# Designing a minibinder against a bacterial stress responsive A/B barrel domain

The site on this bacterial stress responsive A/B barrel domain poses a problem of mixed chemistry. On its largely helical surface, small nonpolar residues (alanine, valine and proline) lie among amides, histidines and charges of both signs. A binder has to cover the nonpolar parts without leaving their polar neighbours cut off from both water and bonding partners.

Target sequence: MIRHIVFWSFKENANGLTKPEILAKVKHDLEALVGVVPGLLKAEVGIGFNEKGFDACLYSEFSSKEALNGYQVHPEHAKVRDFITEVRTERAVCDYEV

Starting binder, 87 residues: GLSPKLEEFKSYILDALEYAEKKGDKKAIEKTFIRVFRYLKKQGSDEDVEAMYEALLDTKYGKKYKNLMKKAKKFVEENGPDYDDDN

All structures and effects on binding described here come from computation, and none has been measured.

The starting binder meets the target mainly through its first two helices, with a further contact from the loop near its C terminus. Each mutant is made from, and compared with, the parent sequence, meaning the best design up to that point. Edits carry forward only when the mutant brings a predicted gain.

## F9S and D86E

Together, F9S and D86E give a large predicted loss. Phe9, in binder helix 1, lies against target Asn69, Gly70 and Val73, whereas serine only grazes target Glu66 and Asn69. In the binder's terminal loop, Asp86 has faint contact with target Arg88 and Arg91, while the longer glutamate rests on Arg81 and forms a salt bridge with Arg91. Binder Tyr83 also gains a hydrogen bond to target Arg81. These additions may fail to make up for the missing ring, though the two edits are not separated.

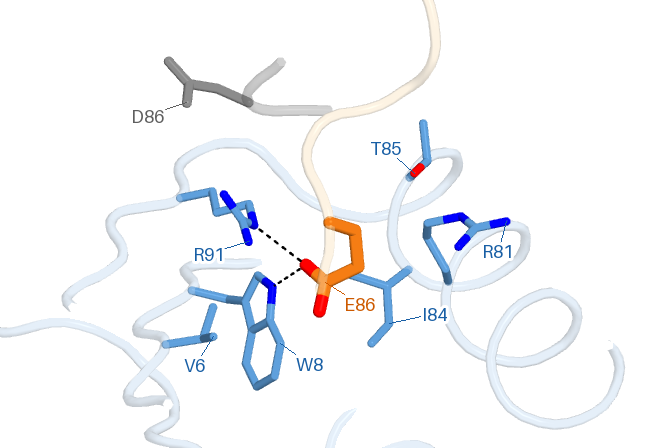
D86E near target Arg81 and Arg91, with the old binder laid onto the new pose; in close-ups the old side chain is gray, the new one orange and target residues blue. Here and below, any dashes link polar atoms that lie close in one sampled model; the discussion ignores those that don't recur across predictions.

## E8Q and V36L

The mutant carrying E8Q and V36L shows a large predicted loss. In the parent sequence, Glu8 of helix 1 hydrogen-bonds to target Ser64 and lies against the similarly charged Glu66, while binder Val36 in helix 2 meets target Val73. Both edits are chemically modest, yet the mutant has no reliable placement on the target. Leucine could crowd a close fit, but there are no new contacts from which to judge either edit.

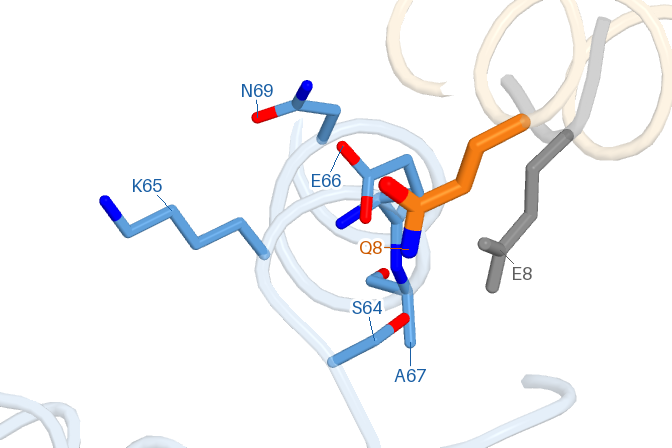
E8Q near target Ser64 and Glu66, with the mutant laid onto the earlier design's pose.

## V36D

V36D alone causes a large predicted loss. The binder's valine provides a nonpolar partner for target Val73, and with aspartate in its place no convincing complex emerges. A likely reason is that a carboxylate must shed water to occupy this spot and gets no polar partner from the target's valine side chain.

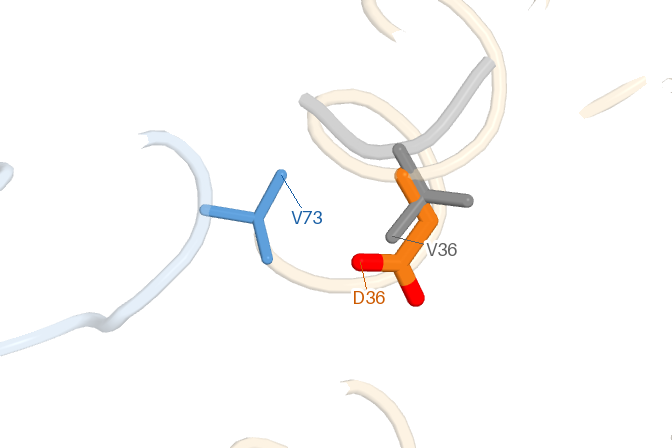
The binder edit V36D beside target Val73.

## E8R and F9H

A large predicted loss follows from combining E8R with F9H. The first edit reverses a charge next to target Ser64 and Glu66. The second puts a smaller, more polar ring where binder Phe9 covers target Asn69, Gly70 and Val73. Histidine could be a poor cover for that patch, but the mutant's binding geometry is uncertain, and this pair alone cannot show which edit is responsible.

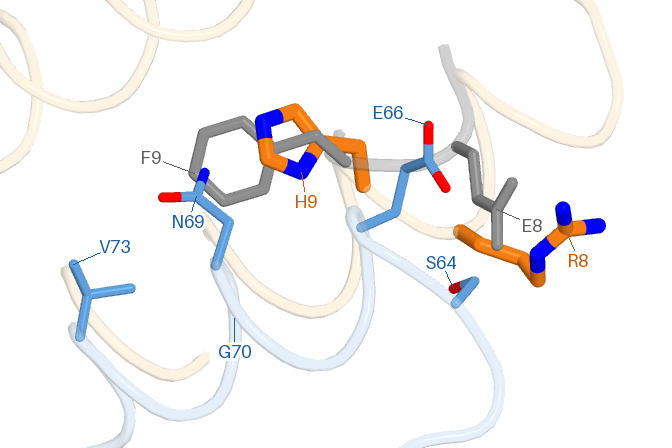
F9H and E8R with target Ser64, Glu66, Asn69, Gly70 and Val73.

## Y12A and K64E

Y12A with K64E produces a large predicted loss. Tyr12, in binder helix 1, spreads across target Pro38, Glu66, Ala67 and Gly70, spanning a loop and a helix. Binder Lys64 sits in helix 4 and has no lasting contact with the target. The mutant cannot be placed with confidence. Alanine is probably too small to cover what the ring covers, although an indirect effect of the charge reversal remains possible.

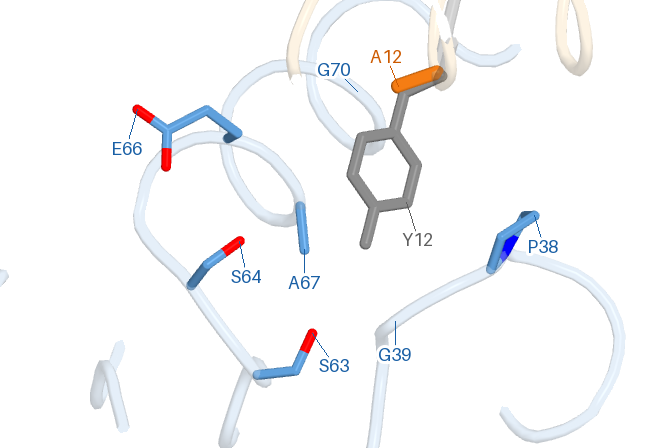
Y12A near target Pro38, Glu66, Ala67 and Gly70, with the mutant overlaid on the earlier design's pose.

## R35E and D85N

R35E and D85N leave predicted binding about the same. Arg35, in binder helix 2, rests on target Val73 and Ala78. Glutamate keeps the Val73 contact and forms a salt bridge with target Arg81, and binder Lys31 now pairs with target Asp82. In the terminal loop, binder Asp85 has a backbone hydrogen bond to target Arg91, whereas asparagine makes no steady contact. The new and lost interactions may offset each other.

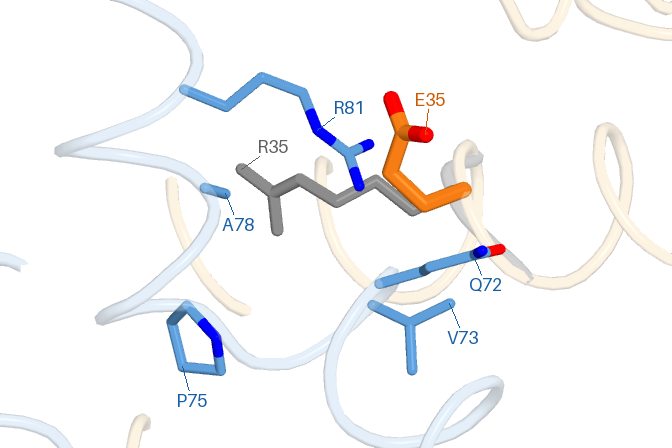
R35E among target Val73, Ala78 and Arg81.

## Y19V and D58K

Y19V and D58K bring a predicted gain. Tyr19, in binder helix 1, touches the target's Val36, His74, Pro75 and Glu76, and hydrogen-bonds to that glutamate. Valine keeps only the contacts with His74 and Pro75. Binder position 58, in helix 3, makes no steady contact as either aspartate or lysine. The contacts do not explain the improvement, and neither edit can take the credit alone. Both become part of the parent sequence.

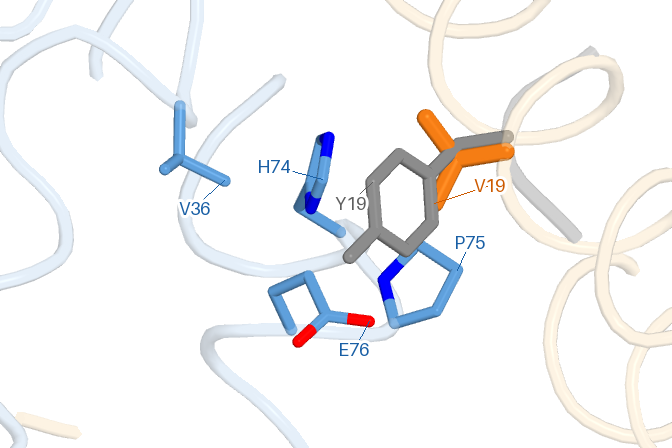
Y19V facing the target's Val36, His74, Pro75 and Glu76.

## Y12L and R35Y

For Y12L with R35Y, the result is a large predicted loss. Leucine is nonpolar but lacks the flat face that binder Tyr12 presents to target Pro38, Ala67 and Gly70. At binder position 35, a stiff ring replaces the flexible arginine, which lies along target Val73 and Ala78, close to the like charge of Arg81. Either change of shape might spoil the fit, and there is no dependable model of the complex to tell them apart.

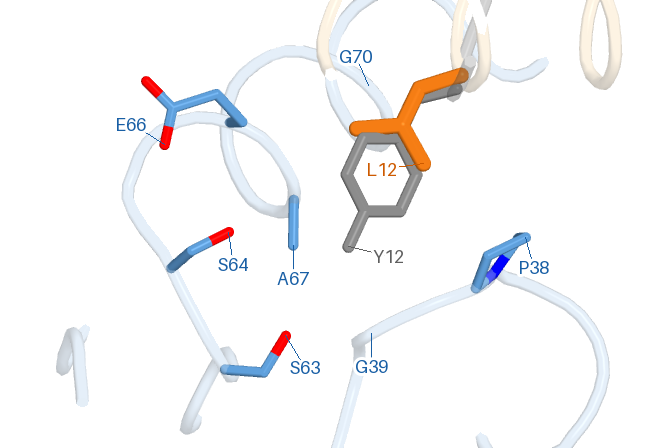
Y12L with target Pro38, Glu66, Ala67 and Gly70.

## E8I and F9Y

Pairing E8I with F9Y leads to a large predicted loss. Isoleucine cannot supply the side-chain hydrogen bond that binder Glu8 makes to target Ser64. Tyrosine retains the ring of binder Phe9 but adds a hydroxyl, which may lack room or a partner near target Gly70 and Val73. Both explanations are tentative, since the mutant settles into no clear bound arrangement.

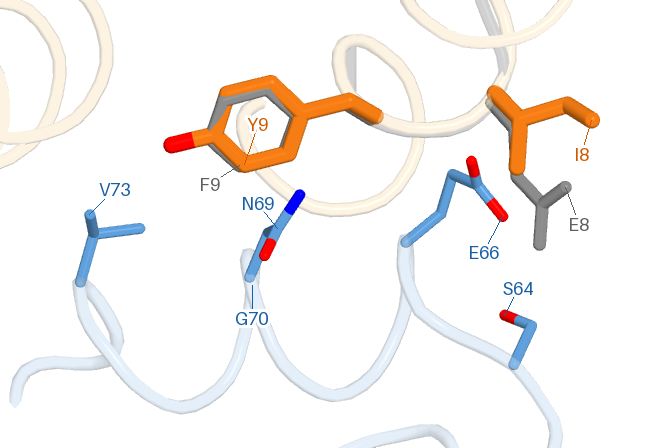
F9Y and E8I beside target Ser64, Glu66, Asn69, Gly70 and Val73.

## Y12L and T32I

Y12L combined with T32I gives a large predicted loss. Thr32, in binder helix 2, only brushes target Val73 and Pro75, in contrast to the broad contact made by binder Tyr12. The mutant has no trustworthy docked position. Every mutant so far that lacks Tyr12 has fared this way, which suggests that the ring matters, but each also carries a second edit.

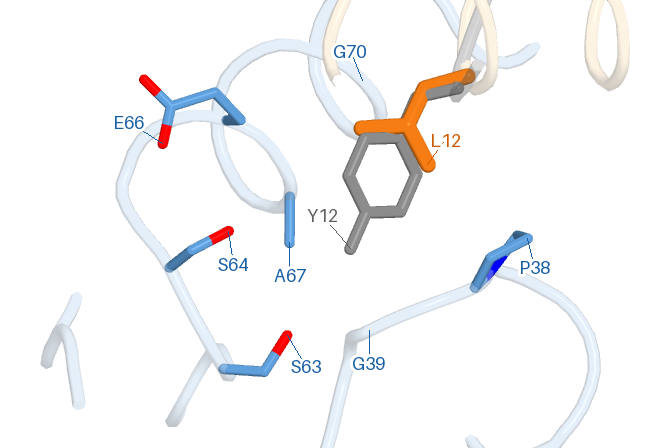
Y12L near target Pro38, Gly39, Ala67 and Gly70.

## V36A

The single edit V36A results in a large predicted loss. The binder's valine sits against target Val73, which alanine scarcely reaches. No charge is introduced here, so missing nonpolar contact is the likely cause. Taken with V36D and the mutant containing V36L, this suggests that the position is sensitive to both size and polarity.

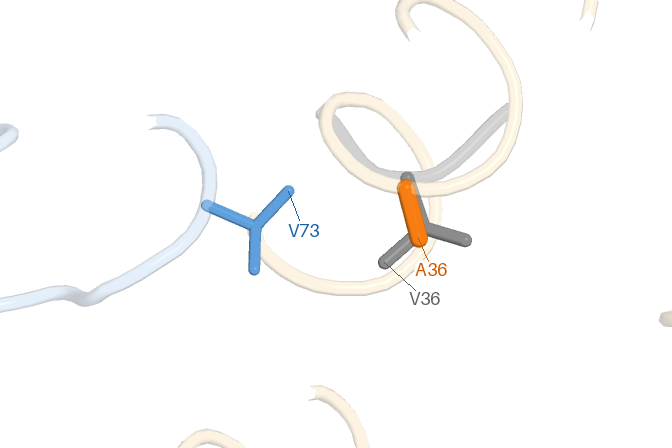
The binder edit V36A opposite target Val73.

## E8R

With E8R alone, predicted binding is essentially unchanged. The binder gives up its hydrogen bond to target Ser64, but keeps its contact with target Glu66 and turns a meeting of like charges into a salt bridge. The exchange appears to be even. It also points to F9H as the likelier cause of the earlier loss with E8R and F9H, although the parent sequence has since changed.

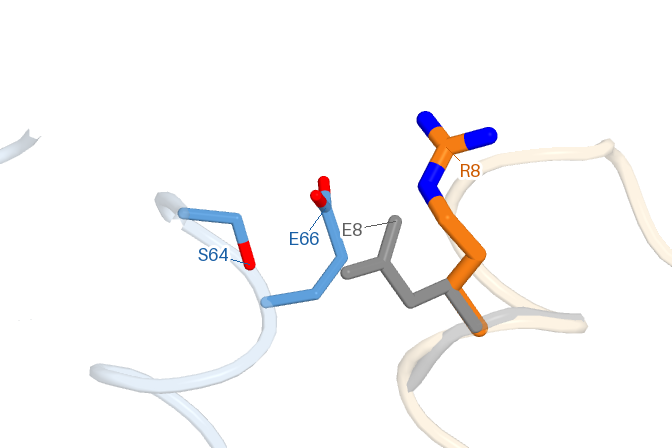
E8R next to target Ser64 and Glu66.

## D86G

D86G yields neither a clear predicted gain nor a loss. In the current parent sequence, Asp86 forms a salt bridge with target Arg81 and a backbone hydrogen bond to target Arg91. Glycine loses the salt bridge, but its backbone bonds to both Arg88 and Arg91 of the target, and binder Asn87 gains a hydrogen bond to target His77. The terminal loop seems able to trade one set of polar contacts for another.

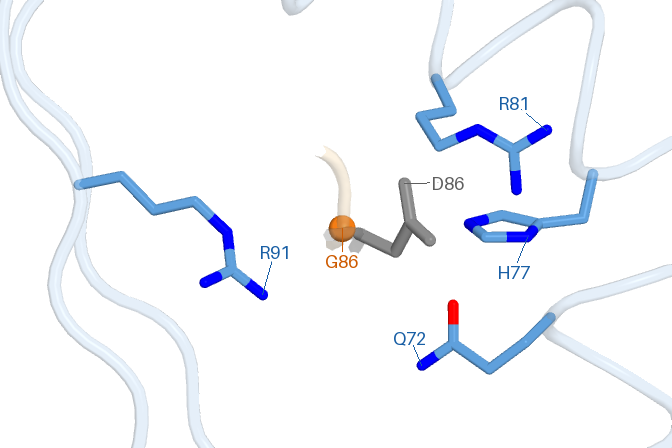
D86G with target Gln72, His77, Arg81 and Arg91.

## R35H

On its own, R35H incurs a large predicted loss. The binder's arginine lies on target Val73 and Ala78, whereas histidine contacts Asn69, Gln72 and Val73 and hydrogen-bonds to the side chain and backbone of Asn69. Other contacts shift too. Binder Phe9 leaves target Gly70 and Val73 for Glu66, binder Tyr12 loses target Gly70 and bonds to Ser63, and binder Tyr39 bonds to target Glu66. The new hydrogen bonds apparently cannot compensate for displacing the aromatic rings of helix 1.

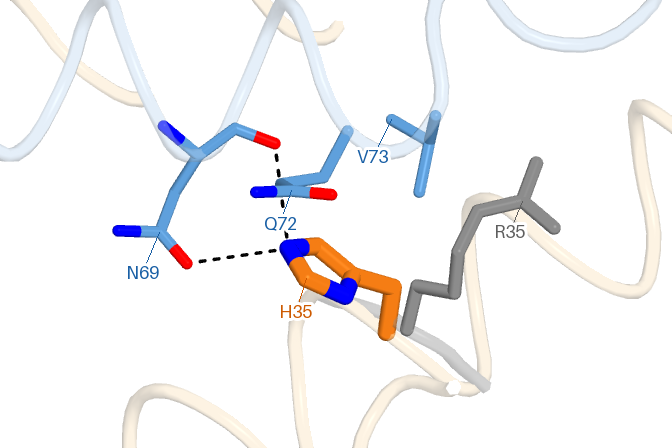
R35H near target Asn69, Gln72 and Val73, with the old binder laid onto the new pose.

## G44Y

G44Y delivers a predicted gain. Gly44, in the binder loop after helix 2, has no consistent contact with the target. Tyrosine reaches target Asn69 and hydrogen-bonds to it, and binder Phe9 picks up contact with target Glu66. The benefit plausibly comes from extending the interface with a long side chain able to pair with an amide. The parent sequence now includes G44Y.

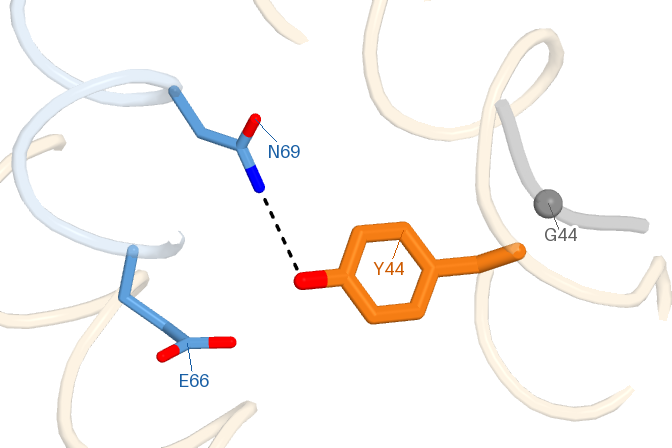
G44Y beside target Glu66 and Asn69.

## R35H and D86K

R35H together with D86K shows a predicted loss. In this parent sequence, Arg35 rests on target Val73 and Ala78 and hydrogen-bonds to the Val73 backbone. Histidine still touches Val73 and bonds to target Arg81, but lacks the backbone bond and the Ala78 contact. Binder Asp86 only skims target Arg91, and lysine there finds no steady partner. The result is consistent with histidine being too short, though a positive charge in a loop near target arginines may contribute.

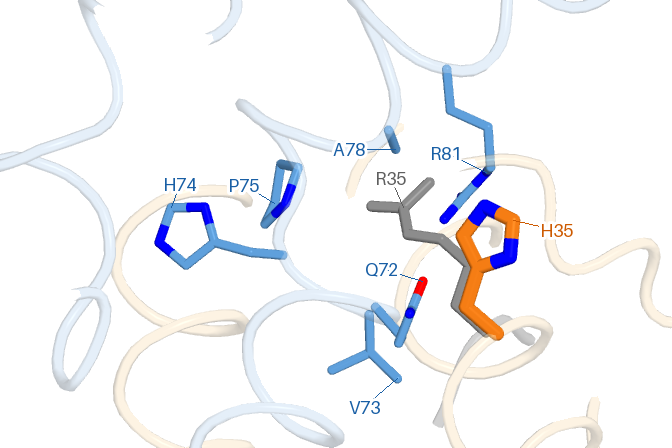
R35H with target Val73, Ala78 and Arg81.

## T32I

T32I makes no appreciable difference to predicted binding. Isoleucine turns the threonine's glancing contact with target Pro75 into a fuller one. Meanwhile binder Arg35 moves onto target Arg81, giving up Ala78 and its bond to the Val73 backbone, so the changes may cancel. This tolerance suggests that Y12L drives the earlier loss with Y12L and T32I, albeit in a different parent sequence.

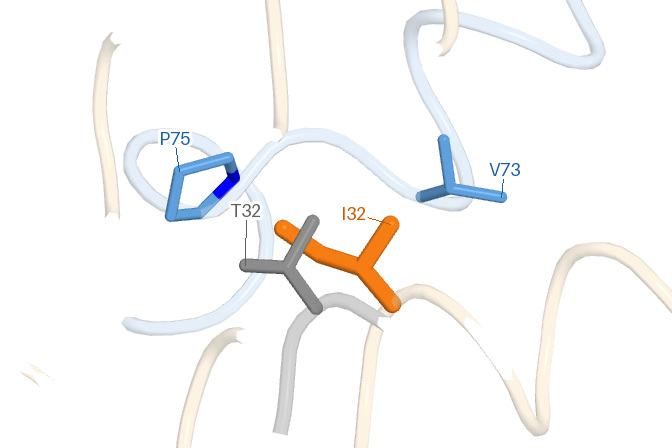
T32I beside target Val73 and Pro75.

## The design with Y19V, D58K and G44Y

The best design overall carries Y19V, D58K and G44Y. It shows a large predicted gain over the starting binder, and its interface is modelled with confidence.

Final sequence: GLSPKLEEFKSYILDALEVAEKKGDKKAIEKTFIRVFRYLKKQYSDEDVEAMYEALLKTKYGKKYKNLMKKAKKFVEENGPDYDDDN

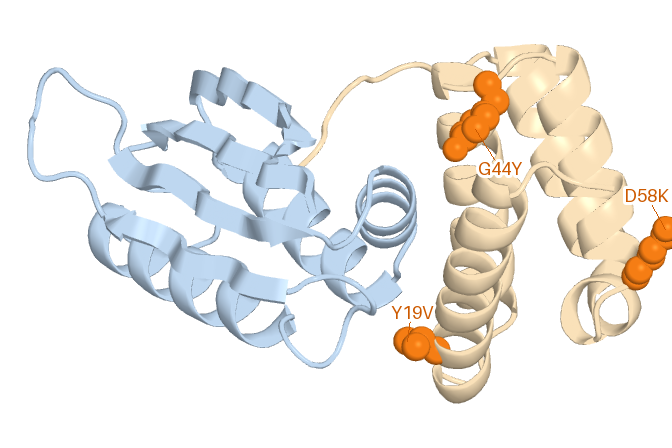
The whole final complex, with the target pale blue, the binder pale orange and the side chains that differ from the start as orange spheres.

## What this target wants from a binder

The predictions favor close nonpolar coverage of the target surface around Pro38, Ala67, Gly70 and Val73. On the binder, that means valine at position 36 and, judging from paired edits, phenylalanine at 9 and tyrosine at 12. Position 35 appears to suit a flexible side chain lying along target Val73: arginine serves, and glutamate is tolerated alongside D85N.

Around this core, the predictions favor tyrosine at binder position 44 to reach target Asn69, and valine at 19 in combination with lysine at 58. The binder's periphery is more permissive, accepting arginine at 8, isoleucine at 32 or glycine at 86 without clear predicted benefit.

The changes to avoid are shrinking or charging binder Val36, replacing Phe9 or Tyr12, and putting histidine at 35. Leucine at 36 and tyrosine at 35 are also suspect, though neither is tested alone. In these models, extra salt bridges and hydrogen bonds do not make up for disturbed packing around target Gly70 and Val73.